Engineer: The target is a bacterial winged helix-turn-helix domain-containing protein: MQETIGMTAGLVWNYLNTNGPATTLKLKSALGISNSQLHLALGWLARENKIEITQLKHTCRISLGQ

The starting antibody Fv, numbered sequentially along each chain, is: VH: QVQLQESGPGLVKPSETLSLTCTVSGGSVSDSKYQWGWIRQPPGKGLEWIGSILYSEVTLYNPSLKSRVTISVDTSKNQFSLKMNSMTAADTAVYYCARLPFVDDDSSDPDSRGVILYWGQGTLVTVSS VL: QSALTQPPSVSGAPGQRVAISCTGSSAIIRYYTPVHWYQQLPRTAPKLLIYGKNNRPSGVPDRFSGSQSGTSASLVITGLQPEDEADYFCQSYDPLRVLHVFGTGTKVTVL

This is the structural model for those sequences.
Amino acid sequence: MQETIGMTAGLVWNYLNTNGPATTLKLKSALGISNSQLHLALGWLARENKIEITQLKHTCRISLGQ
Amino acid sequence: QVQLQESGPGLVKPSETLSLTCTVSGGSVSDSKYQWGWIRQPPGKGLEWIGSILYSEVTLYNPSLKSRVTISVDTSKNQFSLKMNSMTAADTAVYYCARLPFVDDDSSDPDSRGVILYWGQGTLVTVSS
Amino acid sequence: QSALTQPPSVSGAPGQRVAISCTGSSAIIRYYTPVHWYQQLPRTAPKLLIYGKNNRPSGVPDRFSGSQSGTSASLVITGLQPEDEADYFCQSYDPLRVLHVFGTGTKVTVL
Repeated sequence: MQETIGMTAGLVWNYLNTNGPATTLKLKSALGISNSQLHLALGWLARENKIEITQLKHTCRISLGQ
Repeated sequence: QVQLQESGPGLVKPSETLSLTCTVSGGSVSDSKYQWGWIRQPPGKGLEWIGSILYSEVTLYNPSLKSRVTISVDTSKNQFSLKMNSMTAADTAVYYCARLPFVDDDSSDPDSRGVILYWGQGTLVTVSS
Repeated sequence: QSALTQPPSVSGAPGQRVAISCTGSSAIIRYYTPVHWYQQLPRTAPKLLIYGKNNRPSGVPDRFSGSQSGTSASLVITGLQPEDEADYFCQSYDPLRVLHVFGTGTKVTVL
């Protein structure tokens, strides 16, 4: 389970690094992952201070942090 | 029971834009469980994914084609479409529309990740003067 | 462009067993993505045959089976029949490149 979360976190980080900020829906579509898998990976990355989550009106935008 | 039917011109001149439409019957392009895609096959050769669209208009494109491809959806007609600019002889192929899963919740089967569930019958597009 | 590698052709007599390999690059395998299989009869569209390791959609005979291990996957046809003469393609999703990758294709000939 933790290895899978870390691998998904790596995919999310790589996507953001290559393509810039993305919504949660775009990330699920591009990576082919479920909502739970995405949010576990986002939690992993947030714990490591690697992303910023920006609340928009009806969605979230995810970007690499500093 | 879902059926996908491609329509559009069979002949396109070099440098012109290809425009194809896929009509969906027995299902809805708005169904949140699915994405809708385009795949092509040059005669006697292998398959190449062009791109896909989720009904909310989130798109994915093959990086090698991205600069000249646009995929769109028309929910009122239950259709999705492909435009491909700057056609060349290398783009001569059978073009298929397709239905793919969209993994939105935890009930999705992980074994289905990236599968192409259903294919249209295909339409040959020839690029020639 | 890391295509999945398949043998160009395999053949067998009716009733025999044939196997088709599908080998991916280490980059694709690193994410353990499932490999799917499609049958394409002459002048027809591809049709889903096996998805994931060994999931058979309704209507696909049980003589078709799949497996996946490490950097490769395999499609096996037991009890080969004349109607199995077709092209077979493997396919997987590469989430790193955001790209569906197809195999090079294998023609199955029934002798």

Analyst: All structures and binding effects here are predictions from modelled interfaces, not measurements.

Engineer: Heavy-chain Val58 rests on target Leu25 and Lys26, heavy-chain Phe102 covers target Leu25, Lys28 and Ser29, and heavy-chain Asp105 grazes target Ser34. Characterise the effect of Val58 to Phe, Phe102 to Met and Asp105 to Gly together.

Analyst: Predicted binding is greatly impaired. No reliable pose emerges. The fit around target Leu25 may be spoiled, but no single substitution can be blamed.

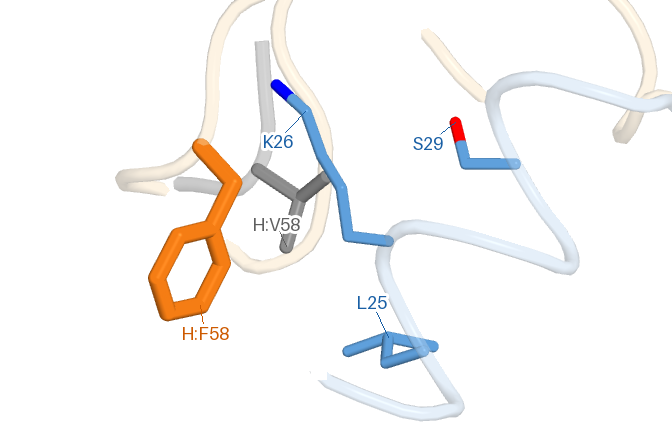
Heavy-chain Val58 to Phe, overlaid on the earlier pose, with the old side chain gray, the new one orange, and target Leu25, Lys26 and Ser29 blue. Throughout, dashed lines are the polar contacts of just the one model drawn; the text goes by what most predictions agree on, which may be fewer bonds.

Engineer: Heavy-chain Leu60 sits against target Ala30. Would Leu60 to Arg make a poorer binder?

Analyst: Yes, a far poorer one in the prediction, with no settled pose. Arginine's broad guanidinium group may be hard to accommodate against this helix.

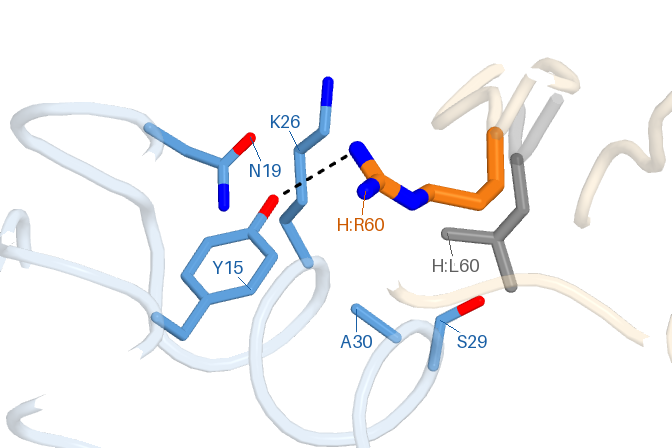
Heavy-chain Leu60 to Arg near target Lys26, Ser29 and Ala30.

Engineer: True or false: with heavy-chain Leu60 to Lys instead, binding falls below the starting design's.

Analyst: False; it is predicted to bind about as well. Lysine lies against target Ser29 and hydrogen-bonds to its backbone, suggesting that arginine's problem is shape more than charge. Leucine stays.

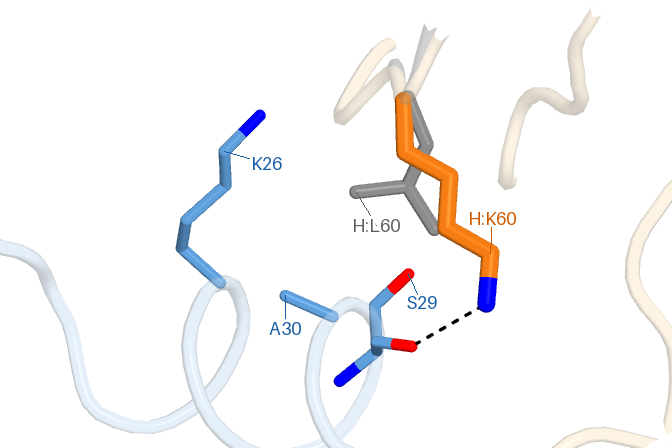
Heavy-chain Leu60 to Lys near target Lys26, Ser29 and Ala30.

Engineer: Heavy-chain Gln35 hydrogen-bonds to target Ser29. Does Gln35 to Phe outperform the starting design?

Analyst: Yes, it does in predicted binding, becoming the best design so far. The ring packs against target Ser29, while heavy-chain Val103 eases off target Ser34 and heavy-chain Arg113 loses its bond to target Leu31's backbone. Covering the serine may be worth more than hydrogen-bonding to it.

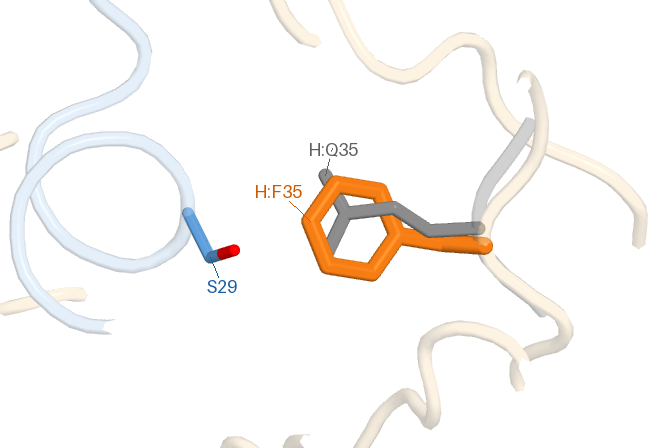
Heavy-chain Gln35 to Phe beside target Ser29.

Engineer: Heavy-chain Phe35 now covers target Ser29, heavy-chain Val103 brushes target Ile33 and Ser34, and light-chain Leu96 meets target Leu11 and Asn14. Is combining Phe35 to Leu and the like what follows, or do other positions change?

Analyst: Other positions change first.

Engineer: Heavy-chain Phe102 covers target Leu25, Lys28 and Ser29, light-chain Tyr31 meets target Met7 and Leu11, and light-chain Tyr93 rests on target Ala30, bonding to its backbone. Is combining Phe102 to Leu, Tyr31 to Pro and Tyr93 to Val an upgrade?

Analyst: No, it's a large predicted downgrade, without a dependable pose. Losing three aromatic rings at once probably removes too much packing.

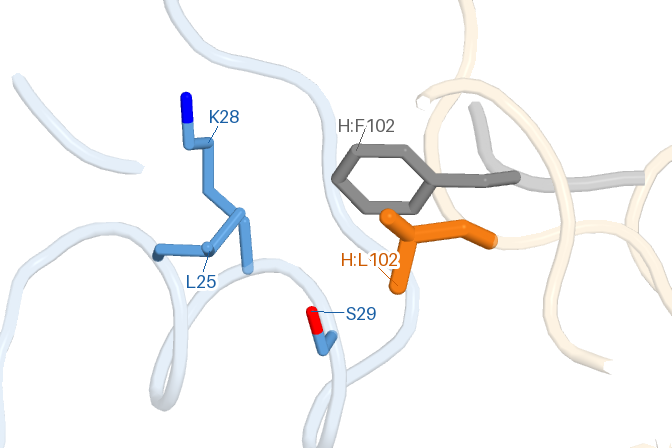
Heavy-chain Phe102 to Leu, overlaid on the earlier pose near target Leu25, Lys28 and Ser29.

Engineer: Characterise heavy-chain Phe35 to Leu and Val103 to Asn with light-chain Leu96 to Arg. The old residues respectively cover target Ser29, brush target Ile33 and Ser34, and meet target Leu11 and Asn14.

Analyst: Modelled binding is severely impaired, and the pose is uncertain. Losing the ring or placing polar groups beside nonpolar target residues could each contribute.

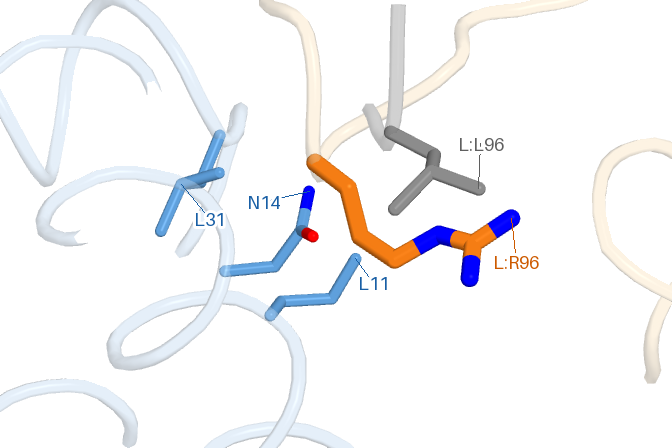
Light-chain Leu96 to Arg, overlaid on the earlier pose near target Leu11, Asn14 and Leu31.

Engineer: Suppose only that slight contact with target Ile33 and Ser34 changes, through heavy-chain Val103 to Tyr. Is the binder poorer?

Analyst: No, it is predicted to be about as good. Tyrosine packs against both residues, but heavy-chain Leu54 leaves target Leu25, perhaps cancelling the gain. Valine stays.

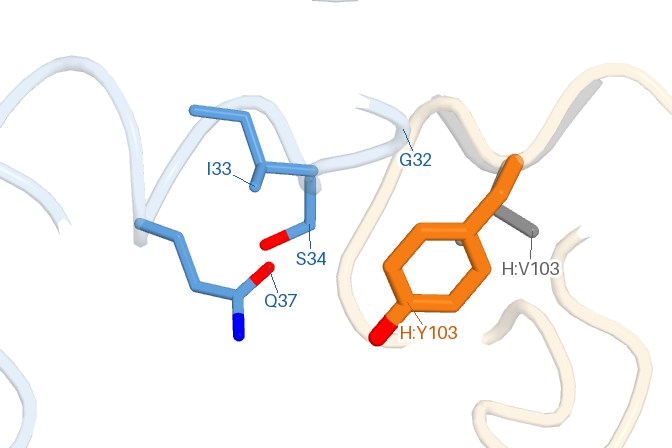
Heavy-chain Val103 to Tyr near target Ile33 and Ser34.

Engineer: Beside that valine, heavy-chain Asp104 forms a salt bridge with target Lys28 and a backbone hydrogen bond with target Asn35. Light-chain Val98 contacts target Tyr15 and Ala30. True or false: heavy-chain Val103 to Ala and Asp104 to Tyr with light-chain Val98 to Tyr weaken binding.

Analyst: True, predicted binding is much weaker. In a different pose, the alanine grazes target Met7, heavy-chain Tyr104 packs against target Ile33 and Gln37, hydrogen-bonding to the latter, and light-chain Tyr98 meets target Gly10 and Leu11. The lost bridge and added bulk may both undermine the original arrangement.

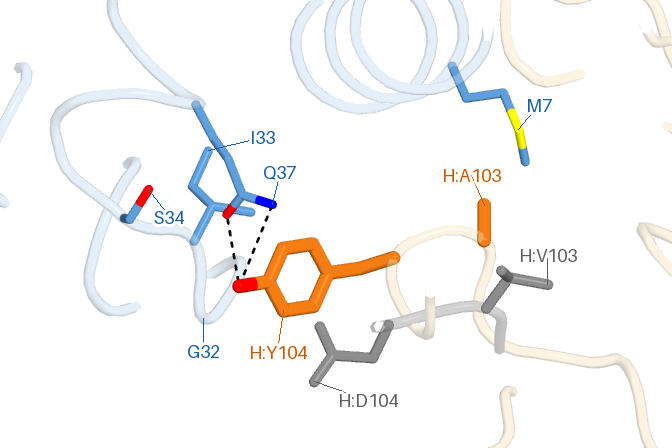
Heavy-chain Asp104 to Tyr and Val103 to Ala near target Met7, Ile33 and Gln37, with the old binder overlaid on the new pose.

Engineer: Light-chain Lys53 has no consistent target contact. Does Lys53 to Glu outperform the best design so far?

Analyst: No, it is predicted to underperform. Glutamate makes no steady contact either. Light-chain Tyr32 loses target Met7, while heavy-chain Arg113 regains its bond to target Leu31's backbone, so the charge reversal presumably acts indirectly.

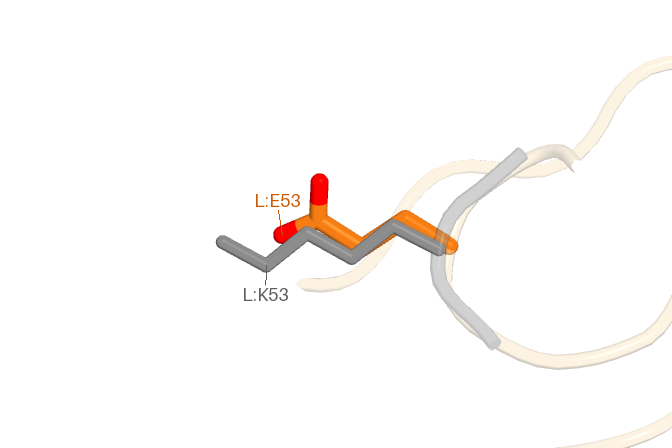
Light-chain Lys53 to Glu, with no target residue close enough to draw.

Engineer: Heavy-chain Arg113 hydrogen-bonds to target Gln37 and the backbone of target Gly32. Heavy-chain Asp104 holds target Lys28 and Asn35, and light-chain Tyr93 holds target Ala30. Are Asp104 to Gln, Arg113 to Tyr and Tyr93 to Asn together an upgrade?

Analyst: No, a predicted downgrade. The binder docks differently, with the glutamine skimming target Gly32, Ile33, Ser34 and Gln37, the new tyrosine against target Thr4 and Met7, and the asparagine grazing that methionine. The lost polar contacts probably help set the orientation.

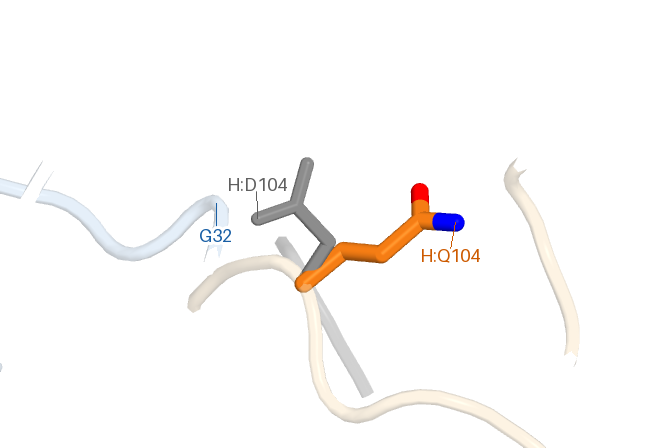
Heavy-chain Asp104 to Gln near target Gly32, with the old binder overlaid on the new pose.

Engineer: Characterise heavy-chain Arg113 to Pro alone, replacing the partner of target Gly32 and Gln37.

Analyst: Computed binding is greatly impaired, with no convincing pose. Proline cannot donate arginine's hydrogen bonds and may also distort the CDR-H3 loop.

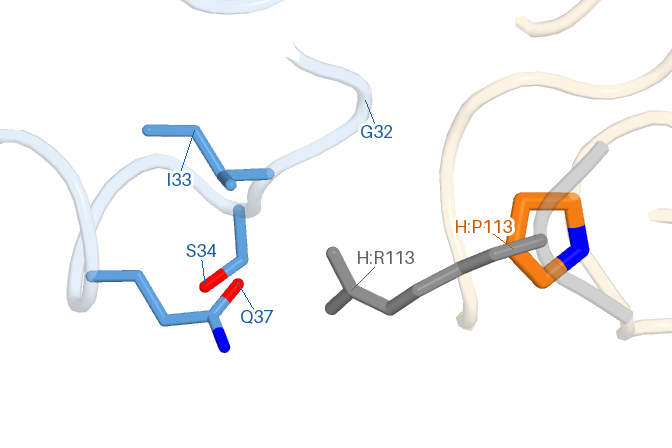
Heavy-chain Arg113 to Pro, overlaid on the earlier pose near target Gly32 and Gln37.

Engineer: Light-chain Pro95 lies against target Leu11 and Leu31, light-chain Tyr93 against target Ala30, and heavy-chain Phe102 against target Leu25, Lys28 and Ser29. Would Pro95 to Tyr, Tyr93 to Arg and Phe102 to Ser make a poorer binder?

Analyst: Yes, a much poorer one is predicted, and its placement is unresolved. Stripping out two rings while crowding the proline's site plausibly ruins the fit.

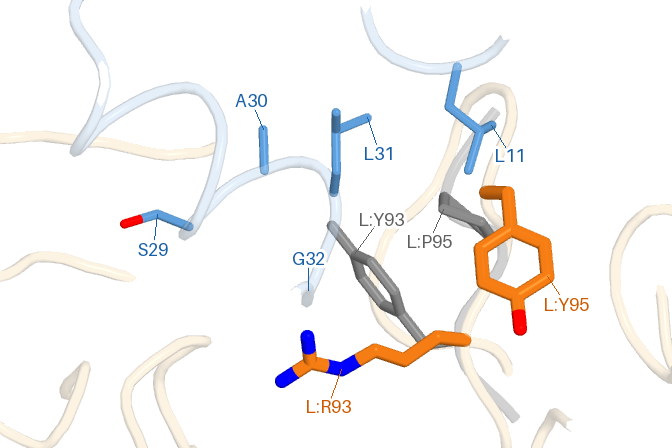
Light-chain Pro95 to Tyr and Tyr93 to Arg, overlaid on the earlier pose near target Leu11, Ala30 and Leu31.

Engineer: Heavy-chain Val103 brushes target Ile33 and Ser34, light-chain Tyr31 covers target Met7 and Leu11, and light-chain Leu96 meets target Leu11 and Asn14. True or false: Val103 to Thr, Tyr31 to Thr and Leu96 to Phe weaken binding.

Analyst: True, predicted binding falls sharply. The pose shifts, and although phenylalanine keeps leucine's partners, heavy-chain Thr103 only grazes target Ile33, and light-chain Thr31 target Met7. The tyrosine's lost packing may contribute, though it isn't isolated.

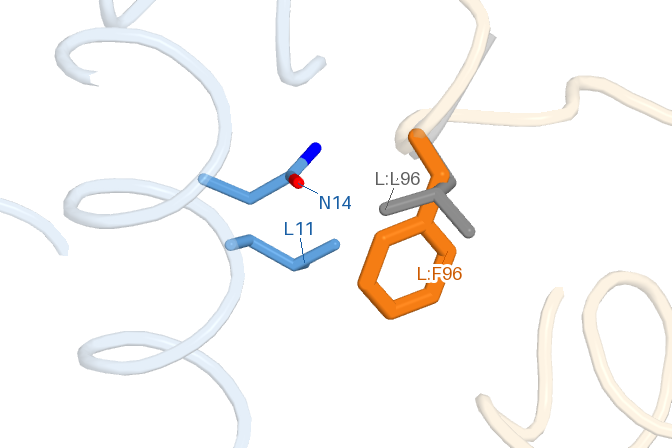
Light-chain Leu96 to Phe beside target Leu11 and Asn14.

Engineer: Heavy-chain Val103 skims target Ile33 and Ser34, heavy-chain Gly114 has no stable contact, and light-chain Arg30 just reaches target Met7. Do Val103 to Tyr, Gly114 to Met and Arg30 to Leu outperform the best design so far?

Analyst: Yes, predicted binding improves, and all three carry forward. Tyrosine packs against target Ile33 and Ser34, methionine brushes target Ser29 and Gly32, and leucine makes no steady contact. Heavy-chain Val58 also gains target Ser29. Since the tyrosine alone is neutral, the gain likely needs at least one companion substitution.

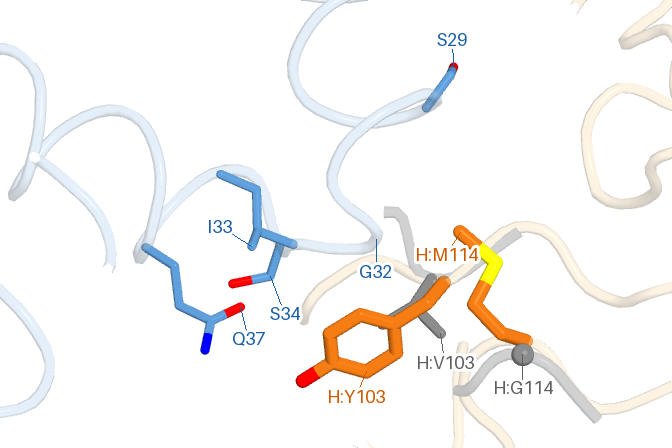
Heavy-chain Val103 to Tyr and Gly114 to Met near target Ser29, Gly32, Ile33 and Ser34.

Engineer: Is heavy-chain Lys33 to Asn with light-chain Leu96 to Ile and Leu99 to Val an upgrade? Only Leu96 has steady contacts, with target Leu11 and Asn14.

Analyst: No, it's a sideways move in predicted binding, and none is kept. Isoleucine touches those residues only lightly and the others remain unengaged, so close packing there may be dispensable.

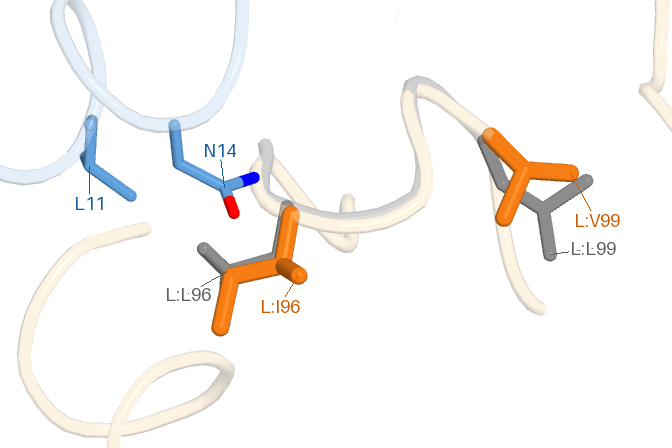
Light-chain Leu96 to Ile and Leu99 to Val near target Leu11 and Asn14.

Engineer: Characterise light-chain Tyr31 to Arg, Pro95 to Leu and Val98 to Leu. The tyrosine contacts target Met7, the proline target Leu11 and Leu31, and the valine target Tyr15 and Ala30.

Analyst: Predicted binding is impaired. On the light chain, Leu95 keeps proline's partners, but Arg31 disengages, Leu98 retains only target Tyr15, and Leu96 loses target Leu11 and Asn14. Heavy-chain Leu60 gains target Ser29, apparently too little to compensate.

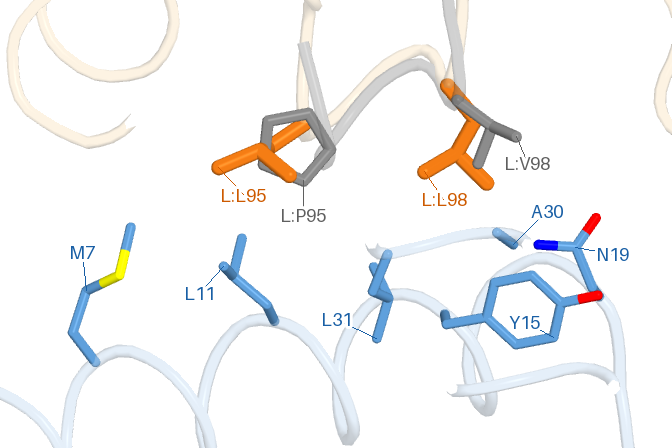
Light-chain Val98 to Leu and Pro95 to Leu near target Leu11, Tyr15, Ala30 and Leu31.

Engineer: Heavy-chain Leu100 and light-chain Pro34 lack steady target contacts, while light-chain Leu96 rests on target Leu11 and Asn14. Would Leu100 to Thr, Pro34 to Gly and Leu96 to Ile make a poorer binder?

Analyst: No, a better one is predicted, and all three are kept. Isoleucine makes a backbone hydrogen bond to target Asn14. Heavy-chain Arg113 gains a salt bridge with target Glu3, and light-chain Tyr31 and Tyr32 reach target Met1 and Glu3 respectively, though light-chain Pro95 loses target Leu31. The threonine and glycine remain unengaged but may let the loops resettle; individual contributions are unknown.

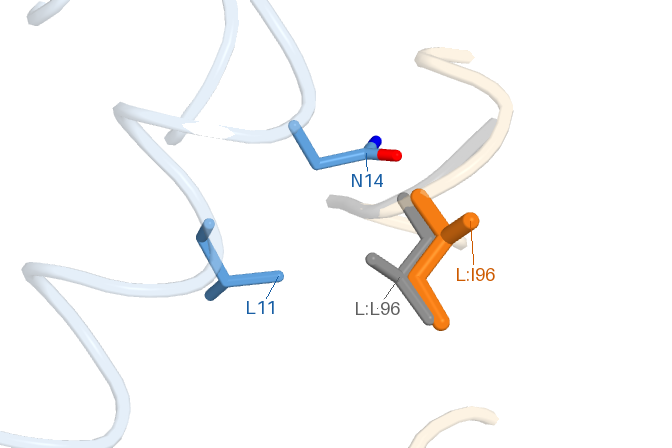
Light-chain Leu96 to Ile beside target Leu11 and Asn14.

Engineer: Heavy-chain Asp104 holds target Lys28 and Asn35, heavy-chain Asp106 grazes target Ser34 and Ser36, and light-chain Pro95 meets target Leu11. True or false: Asp104 to Glu, Asp106 to Pro and Pro95 to Ala weaken binding.

Analyst: True, predicted binding is far weaker, with no trustworthy pose. The longer acid may misplace the salt bridge, or the proline changes may reshape the loops.

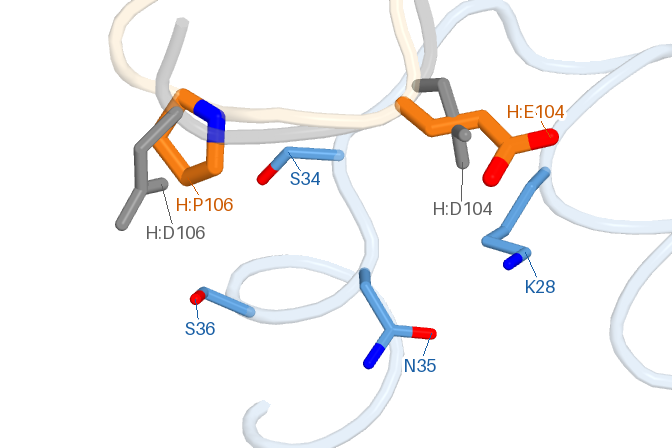
Heavy-chain Asp104 to Glu and Asp106 to Pro near target Lys28, Ser34, Asn35 and Ser36.

Engineer: Which design is best overall?

Analyst: It combines heavy-chain Gln35 to Phe, Leu100 to Thr, Val103 to Tyr and Gly114 to Met with light-chain Arg30 to Leu, Pro34 to Gly and Leu96 to Ile. Predicted to bind far better than the start, it reads: VH: QVQLQESGPGLVKPSETLSLTCTVSGGSVSDSKYFWGWIRQPPGKGLEWIGSILYSEVTLYNPSLKSRVTISVDTSKNQFSLKMNSMTAADTAVYYCARTPFYDDDSSDPDSRMVILYWGQGTLVTVSS VL: QSALTQPPSVSGAPGQRVAISCTGSSAIILYYTGVHWYQQLPRTAPKLLIYGKNNRPSGVPDRFSGSQSGTSASLVITGLQPEDEADYFCQSYDPIRVLHVFGTGTKVTVL

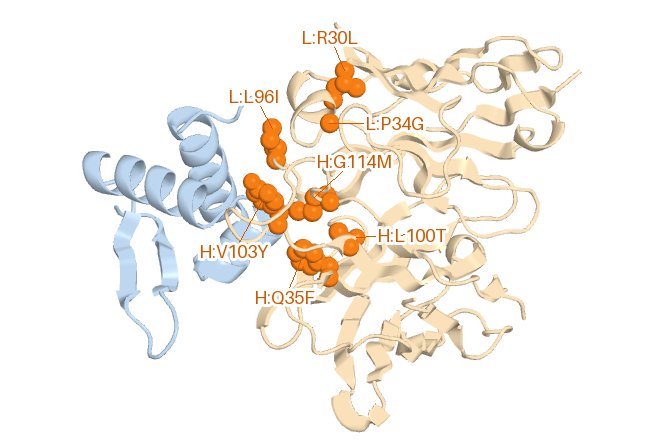
The final complex, with the target pale blue, the binder pale orange and side chains differing from the start as orange spheres.

Engineer: What does this target want from a binder?

Analyst: The predictions favor aromatic and nonpolar cover over the target helix from Leu25 to Ala30, supplied by heavy-chain Phe35, Leu54, Val58, Leu60 and Phe102 and light-chain Tyr93. They favor charged anchors alongside it: heavy-chain Asp104 for target Lys28, and heavy-chain Arg113 for target Glu3 and Gly32. Over target Met1, Met7, Leu11 and Tyr15, they favor the rings of light-chain Tyr31 and Tyr32 and compact light-chain Pro95 and Val98.

They disfavor arginine at heavy-chain 60, proline at heavy-chain 113 and glutamate at light-chain 53. Removing interface rings, replacing the anchoring aspartate and enlarging the compact residues also look unfavorable, though that evidence comes only from combined substitutions.